# Changing an antibody Fv against translation initiation factor IF-1

The target was bacterial translation initiation factor IF-1: MAGDKIIKEGVVTEALPSTLFRVTLDEGGEILAHLGGKMRVHHIRVLPGDRVRLEFSPYDMTKGRIVLRMK

The starting Fv, numbered sequentially along each chain, was: VH: EVQLVQSGAEVKKPGESLKISCKGSGYTSPFNIFGWVRQMPGKGLEWMGDIILDVSNPTYSEKFKVQVTISADKSISTAYLQWSSLKASDTAMYYCARADVSPDKDSIFGFEYWGQGTLVTVSS VL: DIVMTQTPLSLSVTPGQPASISCRSSQSYVYSSGTTYLHWYLQKPGQSPQLLIYKVSNRASGVPDRFSGSGSGTDFTLKISRVEAEDVGVYYCSQATFDTQTFGQGTKVEIK

Computed backbone of the complex, before any changes:
Amino acid sequence: MAGDKIIKEGVVTEALPSTLFRVTLDEGGEILAHLGGKMRVHHIRVLPGDRVRLEFSPYDMTKGRIVLRMK
Amino acid sequence: EVQLVQSGAEVKKPGESLKISCKGSGYTSPFNIFGWVRQMPGKGLEWMGDIILDVSNPTYSEKFKVQVTISADKSISTAYLQWSSLKASDTAMYYCARADVSPDKDSIFGFEYWGQGTLVTVSS
Amino acid sequence: DIVMTQTPLSLSVTPGQPASISCRSSQSYVYSSGTTYLHWYLQKPGQSPQLLIYKVSNRASGVPDRFSGSGSGTDFTLKISRVEAEDVGVYYCSQATFDTQTFGQGTKVEIK
């Protein structure tokens, strides 16, 4: 359920087509991410250079869900 | 091999609802983007919108965003295009198309794979 | 909103001769990586579209090297060095932006 999420942080390096983002994780490596539903509902803009908090399913670490734009 | 199989041709009357489908197989990447493209008789291609299958995240063309609903059922690898009330002007060929996207930097964000099309005819 | 304008809208070509199709966008959309997601598709008579060229100049798998793409900014070109009978159809450019894809009007290529 909701308690199975893995949290990571990183920096957005590129906004991509289909409302995707490339993110470099703090521990290294790049992943593709999408905006979480709350961010989309509140029209939160994410730009290259922004720090973000990501959620991952432990069963699929290739897809990041952006849940917070950080400073 | 990636294949996209669309539901069969439809003949409908104005005011009726319709939901057409596109089932994909042969996935090779973490993000599968299904697009819907309209081609009216004798006309060019028009992008209607797309959806990221795994997270059911649709994006719409401004022209079509209040006309149709794009949805997905990832458990059966299927995307949908849906009208609540068809008009005669909705008579067209509807293609689904797919872009496979991965974390590497070589993703093309273009439609490599296309379904066979679903012909929708709306007439009284 | 990006508008993609193709010229010409129709070509009639003698087999073995070159063909050139222009695609112009109403504004430049280059990603921070330097990438432009400008693609070319061919729709042969009675068939679904197929990808020919992606990201301006890269040929899709199985596409002959007589097809080449070029351009930058707002001006893009598809060239067919020697048109063959199997190249007949309608050629479309498209550009993907963050939340939109836009097709050009299409260029019909016929054999004289």

Every structure and outcome here came from a prediction model, and no binding was measured.

## Design 1: heavy p.Ile33His and p.Phe109Met, light p.Thr97Met and p.Asp99Asn

With these changes, the Fv was predicted to bind far more weakly, so the start remained the working design. Heavy Ile33 in CDR-H1 had rested against target Ser18, and heavy Phe109 in CDR-H3 against target Leu16, Pro17 and Leu20. Both light positions were peripheral. Disturbed hydrophobic packing was a plausible cause, but the new complex could not be modelled reliably.

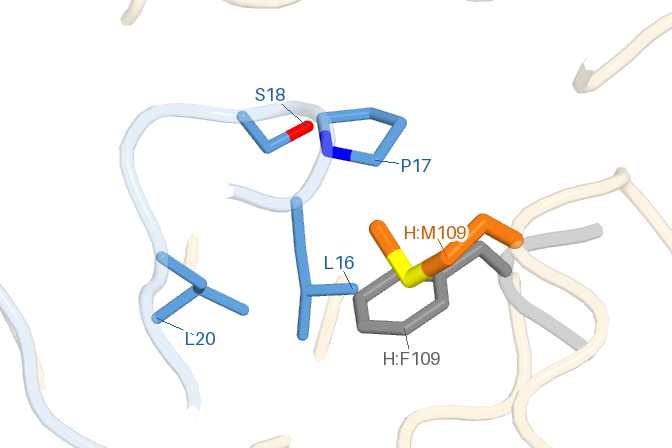
Heavy p.Phe109Met is shown with the old side chain gray, the new one orange, and target Leu16, Pro17, Ser18 and Leu20 blue. These views use one predicted model apiece and draw its polar contacts as dashes; the text goes by what most predictions agree on, which may be fewer bonds.

## Design 2: heavy p.Phe31Ala, p.Ile52Ser, p.Val55His and p.Pro103Met

These changes across the heavy CDRs made predicted binding much weaker. Heavy Phe31 had covered target Leu20, Leu32 and Lys63, with heavy Ile52 also meeting Leu20. Their smaller replacements lost those contacts. Heavy His55 still touched target His34, and heavy Met103 gained a backbone hydrogen bond to target Arg22, apparently too little compensation.

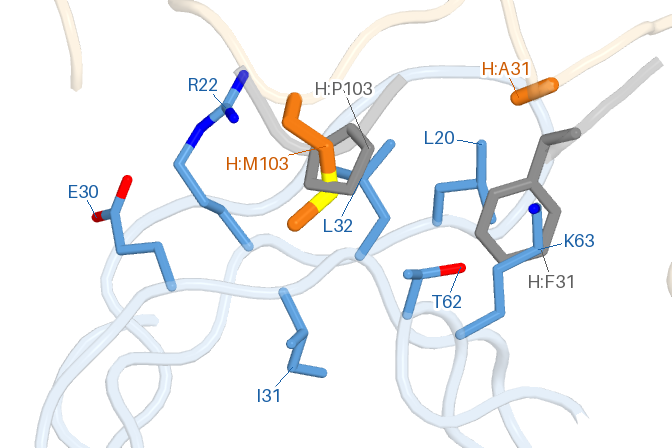
Heavy p.Pro103Met and p.Phe31Ala appear with target Leu20, Arg22, Ile31, Leu32 and Lys63.

## Design 3: heavy p.Asn57Gln, p.Ser102Thr and p.Pro103Val, light p.Ala96Glu

This combination was predicted to bind more tightly and became the working design. In CDR-H3, heavy Pro103 had only grazed the target. Valine settled against target Glu30, Ile31 and Leu32 and made a backbone hydrogen bond to target Arg22. Unlike proline, valine has a backbone NH and more freedom to extend, which may have suited these strands.

The other changed residues kept their target partners: heavy Gln57 met Arg40, heavy Thr102 brushed Leu32, and light Glu96 met Pro17. Elsewhere, heavy Tyr27 gained a hydrogen bond to target Lys63, and heavy Val101 reached target Leu20. No single change could be credited.

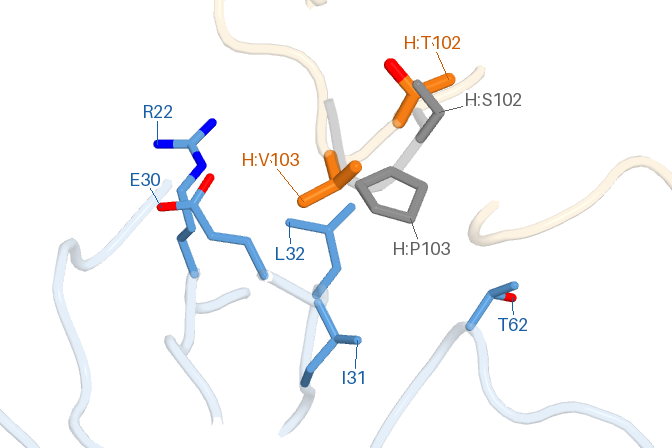
Heavy p.Pro103Val and p.Ser102Thr appear with target Arg22, Glu30, Ile31 and Leu32.

## Design 4: heavy p.Ser29Gln, light p.Ser33Asn

The pair left predicted binding about the same and was not kept. In CDR-L1, light Asn33 preserved serine's hydrogen bond to target Glu14 and added some packing, suggesting that either small polar residue would serve. Heavy position 29 stayed at the fringe.

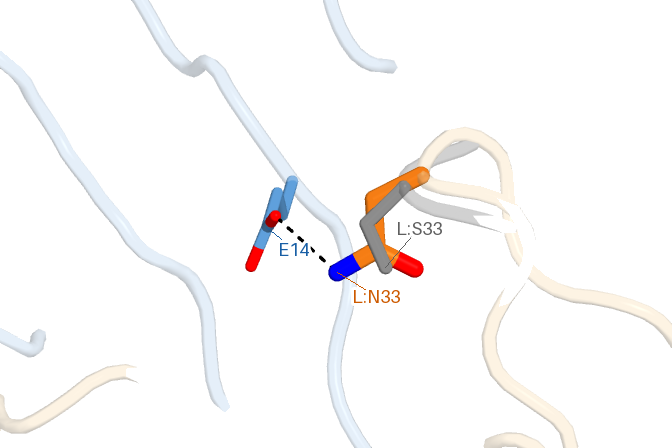
Light p.Ser33Asn is shown beside target Glu14.

## Design 5: light p.Phe98Asn and p.Asp99Arg

With both CDR-L3 changes, the Fv was predicted to bind more weakly. Light Phe98 had lain against target Ala15, Thr19 and Phe21. Asparagine kept the backbone hydrogen bonds to target Ser18 and Thr19 and added a bond to the backbone of target Leu16, but this seemed a poor substitute for the ring's packing. Light position 99 remained marginal.

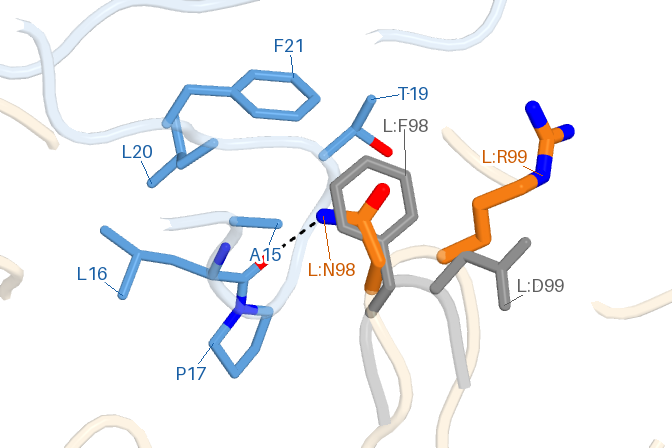
Light p.Phe98Asn and p.Asp99Arg appear with target Ala15, Leu16, Thr19 and Phe21.

## Design 6: heavy p.Phe31Gln, light p.Tyr37Trp

Weaker binding was predicted for this pair. Heavy Gln31 held on to target Lys63 but gave up target Leu20, Leu32 and His34, probably because a polar amide matched that largely nonpolar patch poorly. Light Trp37 in CDR-L1 met target Pro17 as tyrosine had.

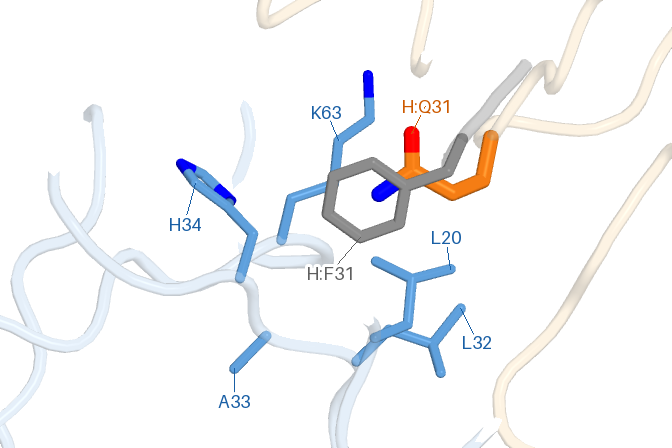
Heavy p.Phe31Gln is shown among target Leu20, Leu32, His34 and Lys63.

## Design 7: heavy p.Ile52Met and p.Asp104Leu, light p.Tyr37Arg and p.Phe98Pro

This design was predicted to bind far more weakly. No dependable arrangement emerged, leaving only the old contacts as clues. Proline at light 98 removed both the ring and the backbone NH where the loop had paired with target Ser18 and Thr19. The contacts of heavy Ile52 with target Leu20 and light Tyr37 with target Pro17 may also have suffered.

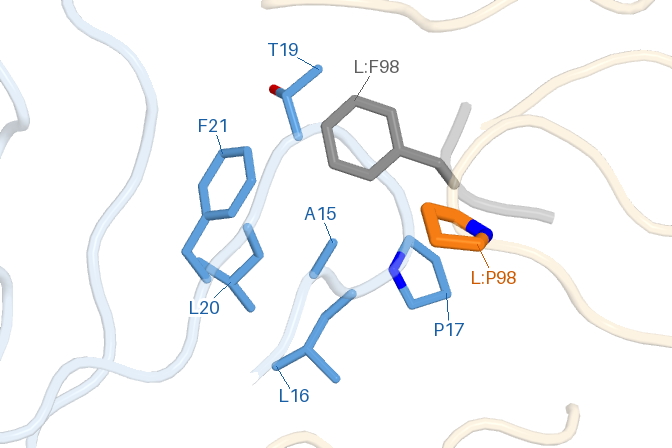
Light p.Phe98Pro is drawn with target Ala15, Thr19 and Phe21.

## Design 8: heavy p.Asp50Trp and p.Asp104Ile

Replacing these two aspartates weakened predicted binding. In CDR-H2, heavy Trp50 pressed against target Ser18, which aspartate had only skimmed, while heavy position 104 stayed at the edge of target Arg22. Heavy Gln57 even gained a hydrogen bond to target His34. The contacts did not explain the decline.

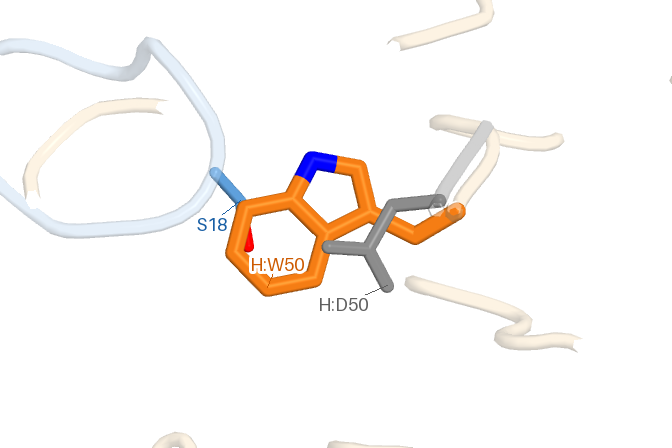
Heavy p.Asp50Trp is shown beside target Ser18.

## Design 9: heavy p.Phe31Glu and p.Thr102Trp

The Fv carrying both changes was predicted to bind more weakly. Heavy Glu31 retained target Leu32 and Lys63 but lost Leu20 and His34, and placing a charge beside leucine was probably costly. Heavy Trp102 gained a backbone hydrogen bond to target Arg22, while light Ser33 lost its bond to target Glu14.

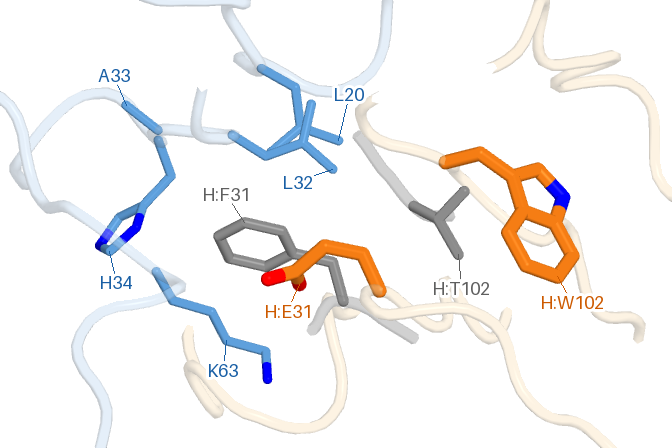
Heavy p.Phe31Glu and p.Thr102Trp appear with target Leu20, Leu32, His34 and Lys63.

## Design 10: heavy p.Val55Tyr, p.Gln57Val and p.Phe109Leu, light p.Tyr37Gly

Predicted binding fell sharply with this set. Heavy Leu109 and light Gly37 no longer held the target's Leu16–Pro17 segment, and heavy Val57 could not reproduce glutamine's hydrogen bond to target Arg40. Heavy Tyr55 newly reached target Lys63 and the backbone of target Gly64, but the losses, including two rings around Pro17, likely outweighed that.

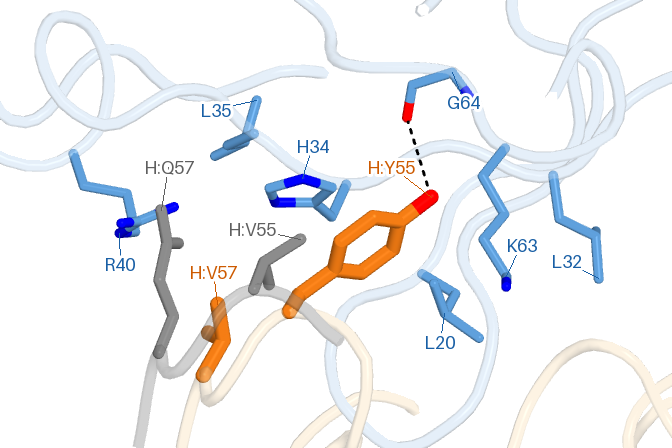
Heavy p.Val55Tyr and p.Gln57Val appear with target His34, Arg40, Lys63 and Gly64.

## Design 11: heavy p.Val55Pro, light p.Ser33Asp, p.Phe98Ala and p.Asp99Ile

Together, these gave an Fv predicted to bind much more weakly. Light Ala98 kept the backbone hydrogen bonds but lost the packing against target Ala15, Thr19 and Phe21. Light Asp33 replaced a hydrogen bond to target Glu14 with a nearby negative charge, probably adding repulsion. Heavy Pro55 and light Ile99 made the same contacts as their predecessors.

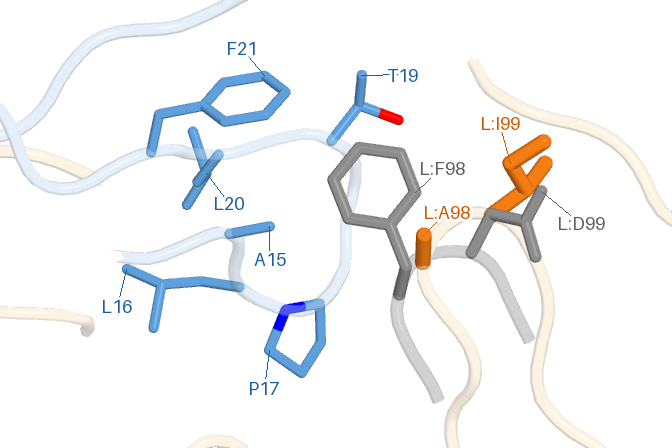
Light p.Phe98Ala and p.Asp99Ile are drawn with target Ala15, Thr19 and Phe21.

## Design 12: heavy p.Lys105Arg, light p.Tyr31Phe

Tighter binding was predicted for this pair, and both changes entered the working design. In CDR-H3, heavy Lys105 had hardly reached the target. Arginine formed salt bridges with target Glu14 and Glu30 and lay against target Arg22 despite their like charges. In CDR-L1, light Phe31 kept tyrosine's contacts with target Ala15, Leu16 and Pro17, a nonpolar stretch that may have favored a ring without the hydroxyl. Either change could have helped. The bond from heavy Tyr27 to target Lys63 disappeared, so it seemed dispensable.

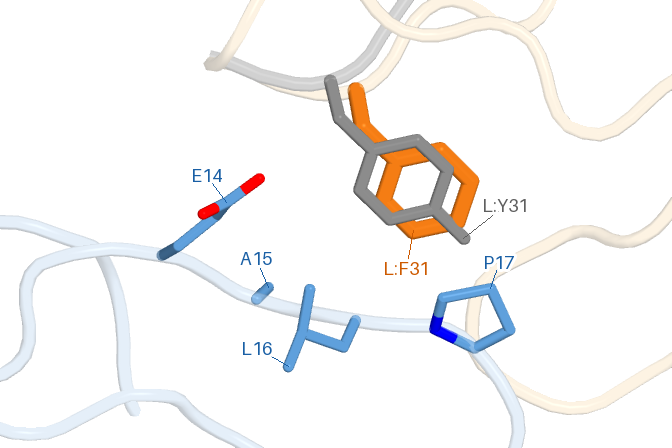
Light p.Tyr31Phe is shown with target Glu14, Ala15, Leu16 and Pro17.

## Design 13: heavy p.Pro30Tyr, light p.Phe31Trp, p.Tyr37Thr and p.Glu96Met

This combination was predicted to bind more weakly than the new working design. In CDR-H1, heavy Tyr30 lost proline's packing against target Thr62 and Lys63 and its backbone hydrogen bond, although heavy Ser29 picked up a similar bond. Light Thr37 scarcely reached target Pro17. Light Trp31 and Met96 preserved the existing contacts, making the other two changes likelier causes.

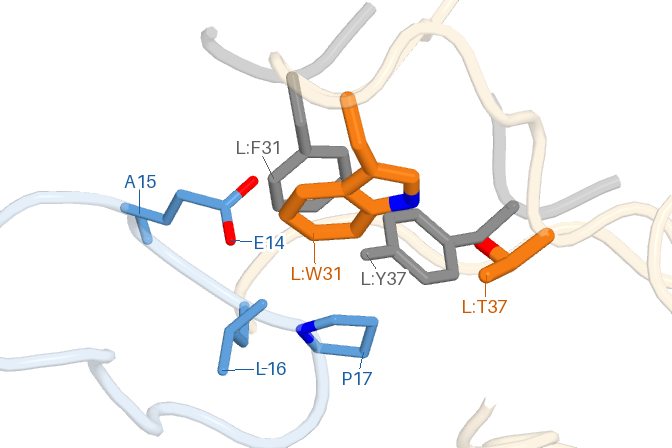
Light p.Phe31Trp and p.Tyr37Thr appear with target Ala15, Leu16 and Pro17.

## Design 14: heavy p.Pro30Ser and p.Arg105Pro

Predicted binding was essentially unchanged by this pair, and the working design stood. Heavy Ser30 lost proline's packing but kept the backbone hydrogen bond to target Lys63, while heavy Ser29 gained one to target Thr62. Heavy Pro105 gave up arginine's salt bridges, suggesting that they mattered little or that their loss was offset.

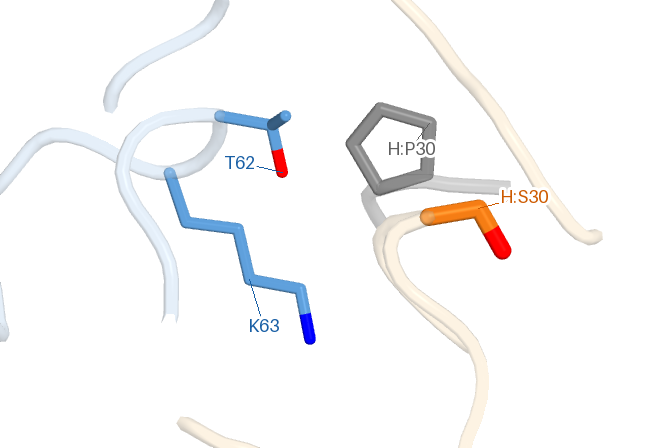
Heavy p.Pro30Ser is shown beside target Thr62 and Lys63.

## Design 15: heavy p.Pro30Ser, p.Asn32Arg and p.Glu112Gln, light p.Asp99Asn

This set was predicted to bind about as tightly as the working design and was not adopted. Heavy Ser30 again kept its backbone bond, and heavy Thr28 and Ser29 added others to the target's Thr62–Lys63 loop, perhaps making up for proline's packing. The remaining changed positions had little or no target contact before or after.

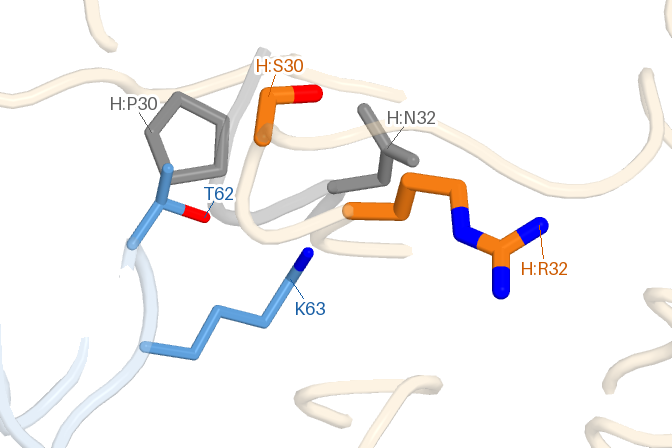
Heavy p.Pro30Ser and p.Asn32Arg are drawn with target Thr62 and Lys63.

## Design 16: heavy p.Pro30His, p.Phe31Asp and p.Arg105Asp, light p.Phe31Tyr

Far weaker binding was predicted for these changes, and the Fv could not be placed with confidence. Judging from the old contacts, heavy Asp31 put a charge where a ring had covered target Leu20 and Leu32, while heavy Asp105 may have repelled target Glu14 and Glu30. The light change simply restored the starting residue.

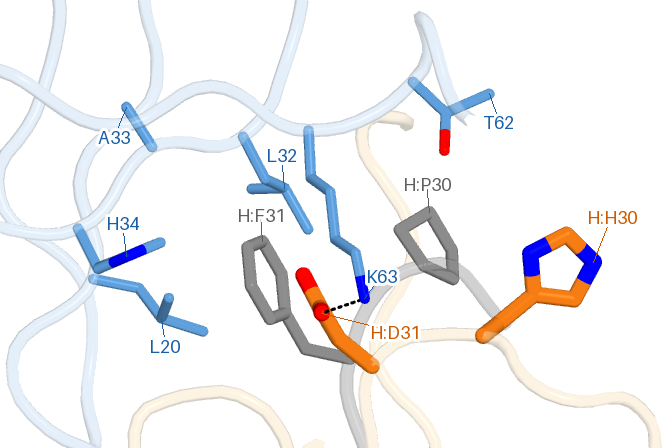
Heavy p.Phe31Asp and p.Pro30His appear with target Leu20, Leu32, His34, Thr62 and Lys63.

## The final design

Design 12 was the best overall, predicted to bind far more tightly than the start through a confidently modelled interface. It carried heavy p.Asn57Gln, p.Ser102Thr, p.Pro103Val and p.Lys105Arg, with light p.Tyr31Phe and p.Ala96Glu.

Its sequence was: VH: EVQLVQSGAEVKKPGESLKISCKGSGYTSPFNIFGWVRQMPGKGLEWMGDIILDVSQPTYSEKFKVQVTISADKSISTAYLQWSSLKASDTAMYYCARADVTVDRDSIFGFEYWGQGTLVTVSS VL: DIVMTQTPLSLSVTPGQPASISCRSSQSYVFSSGTTYLHWYLQKPGQSPQLLIYKVSNRASGVPDRFSGSGSGTDFTLKISRVEAEDVGVYYCSQETFDTQTFGQGTKVEIK

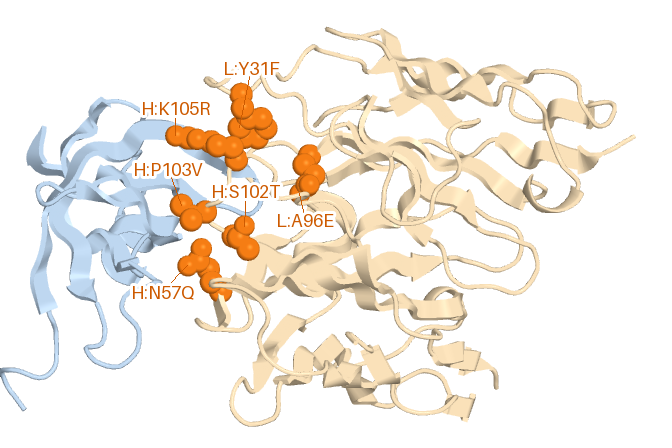
The final complex is shown with the target pale blue, the binder pale orange, and side chains that differ from the start as orange spheres.

## What IF-1 wanted from a binder

Changes always came in groups, so the preferences at each position were inferred. Above all, the predictions favored aromatic cover for the target's nonpolar surface. Heavy Phe31 spanned target Leu20, Leu32 and His34, light Phe98 covered target Ala15, Thr19 and Phe21, and heavy Phe109 joined light Phe31 and Tyr37 around target Pro17.

Around those rings, they favored aliphatic residues at heavy 33, 52 and 103, a neutral hydrogen-bond donor at light 33 facing target Glu14, and an amide at heavy 57 facing target Arg40. Backbone hydrogen bonds from heavy 30, heavy 103 and light 98 completed the interface. Heavy 30 accepted proline or serine, and arginine suited heavy 105 without appearing essential.

The predictions disfavored designs with small, polar or charged replacements for the rings, acids near target Glu14, or bulky rings at heavy 30 or 50. New hydrogen bonds never rescued a design that had given up one of its aromatic anchors.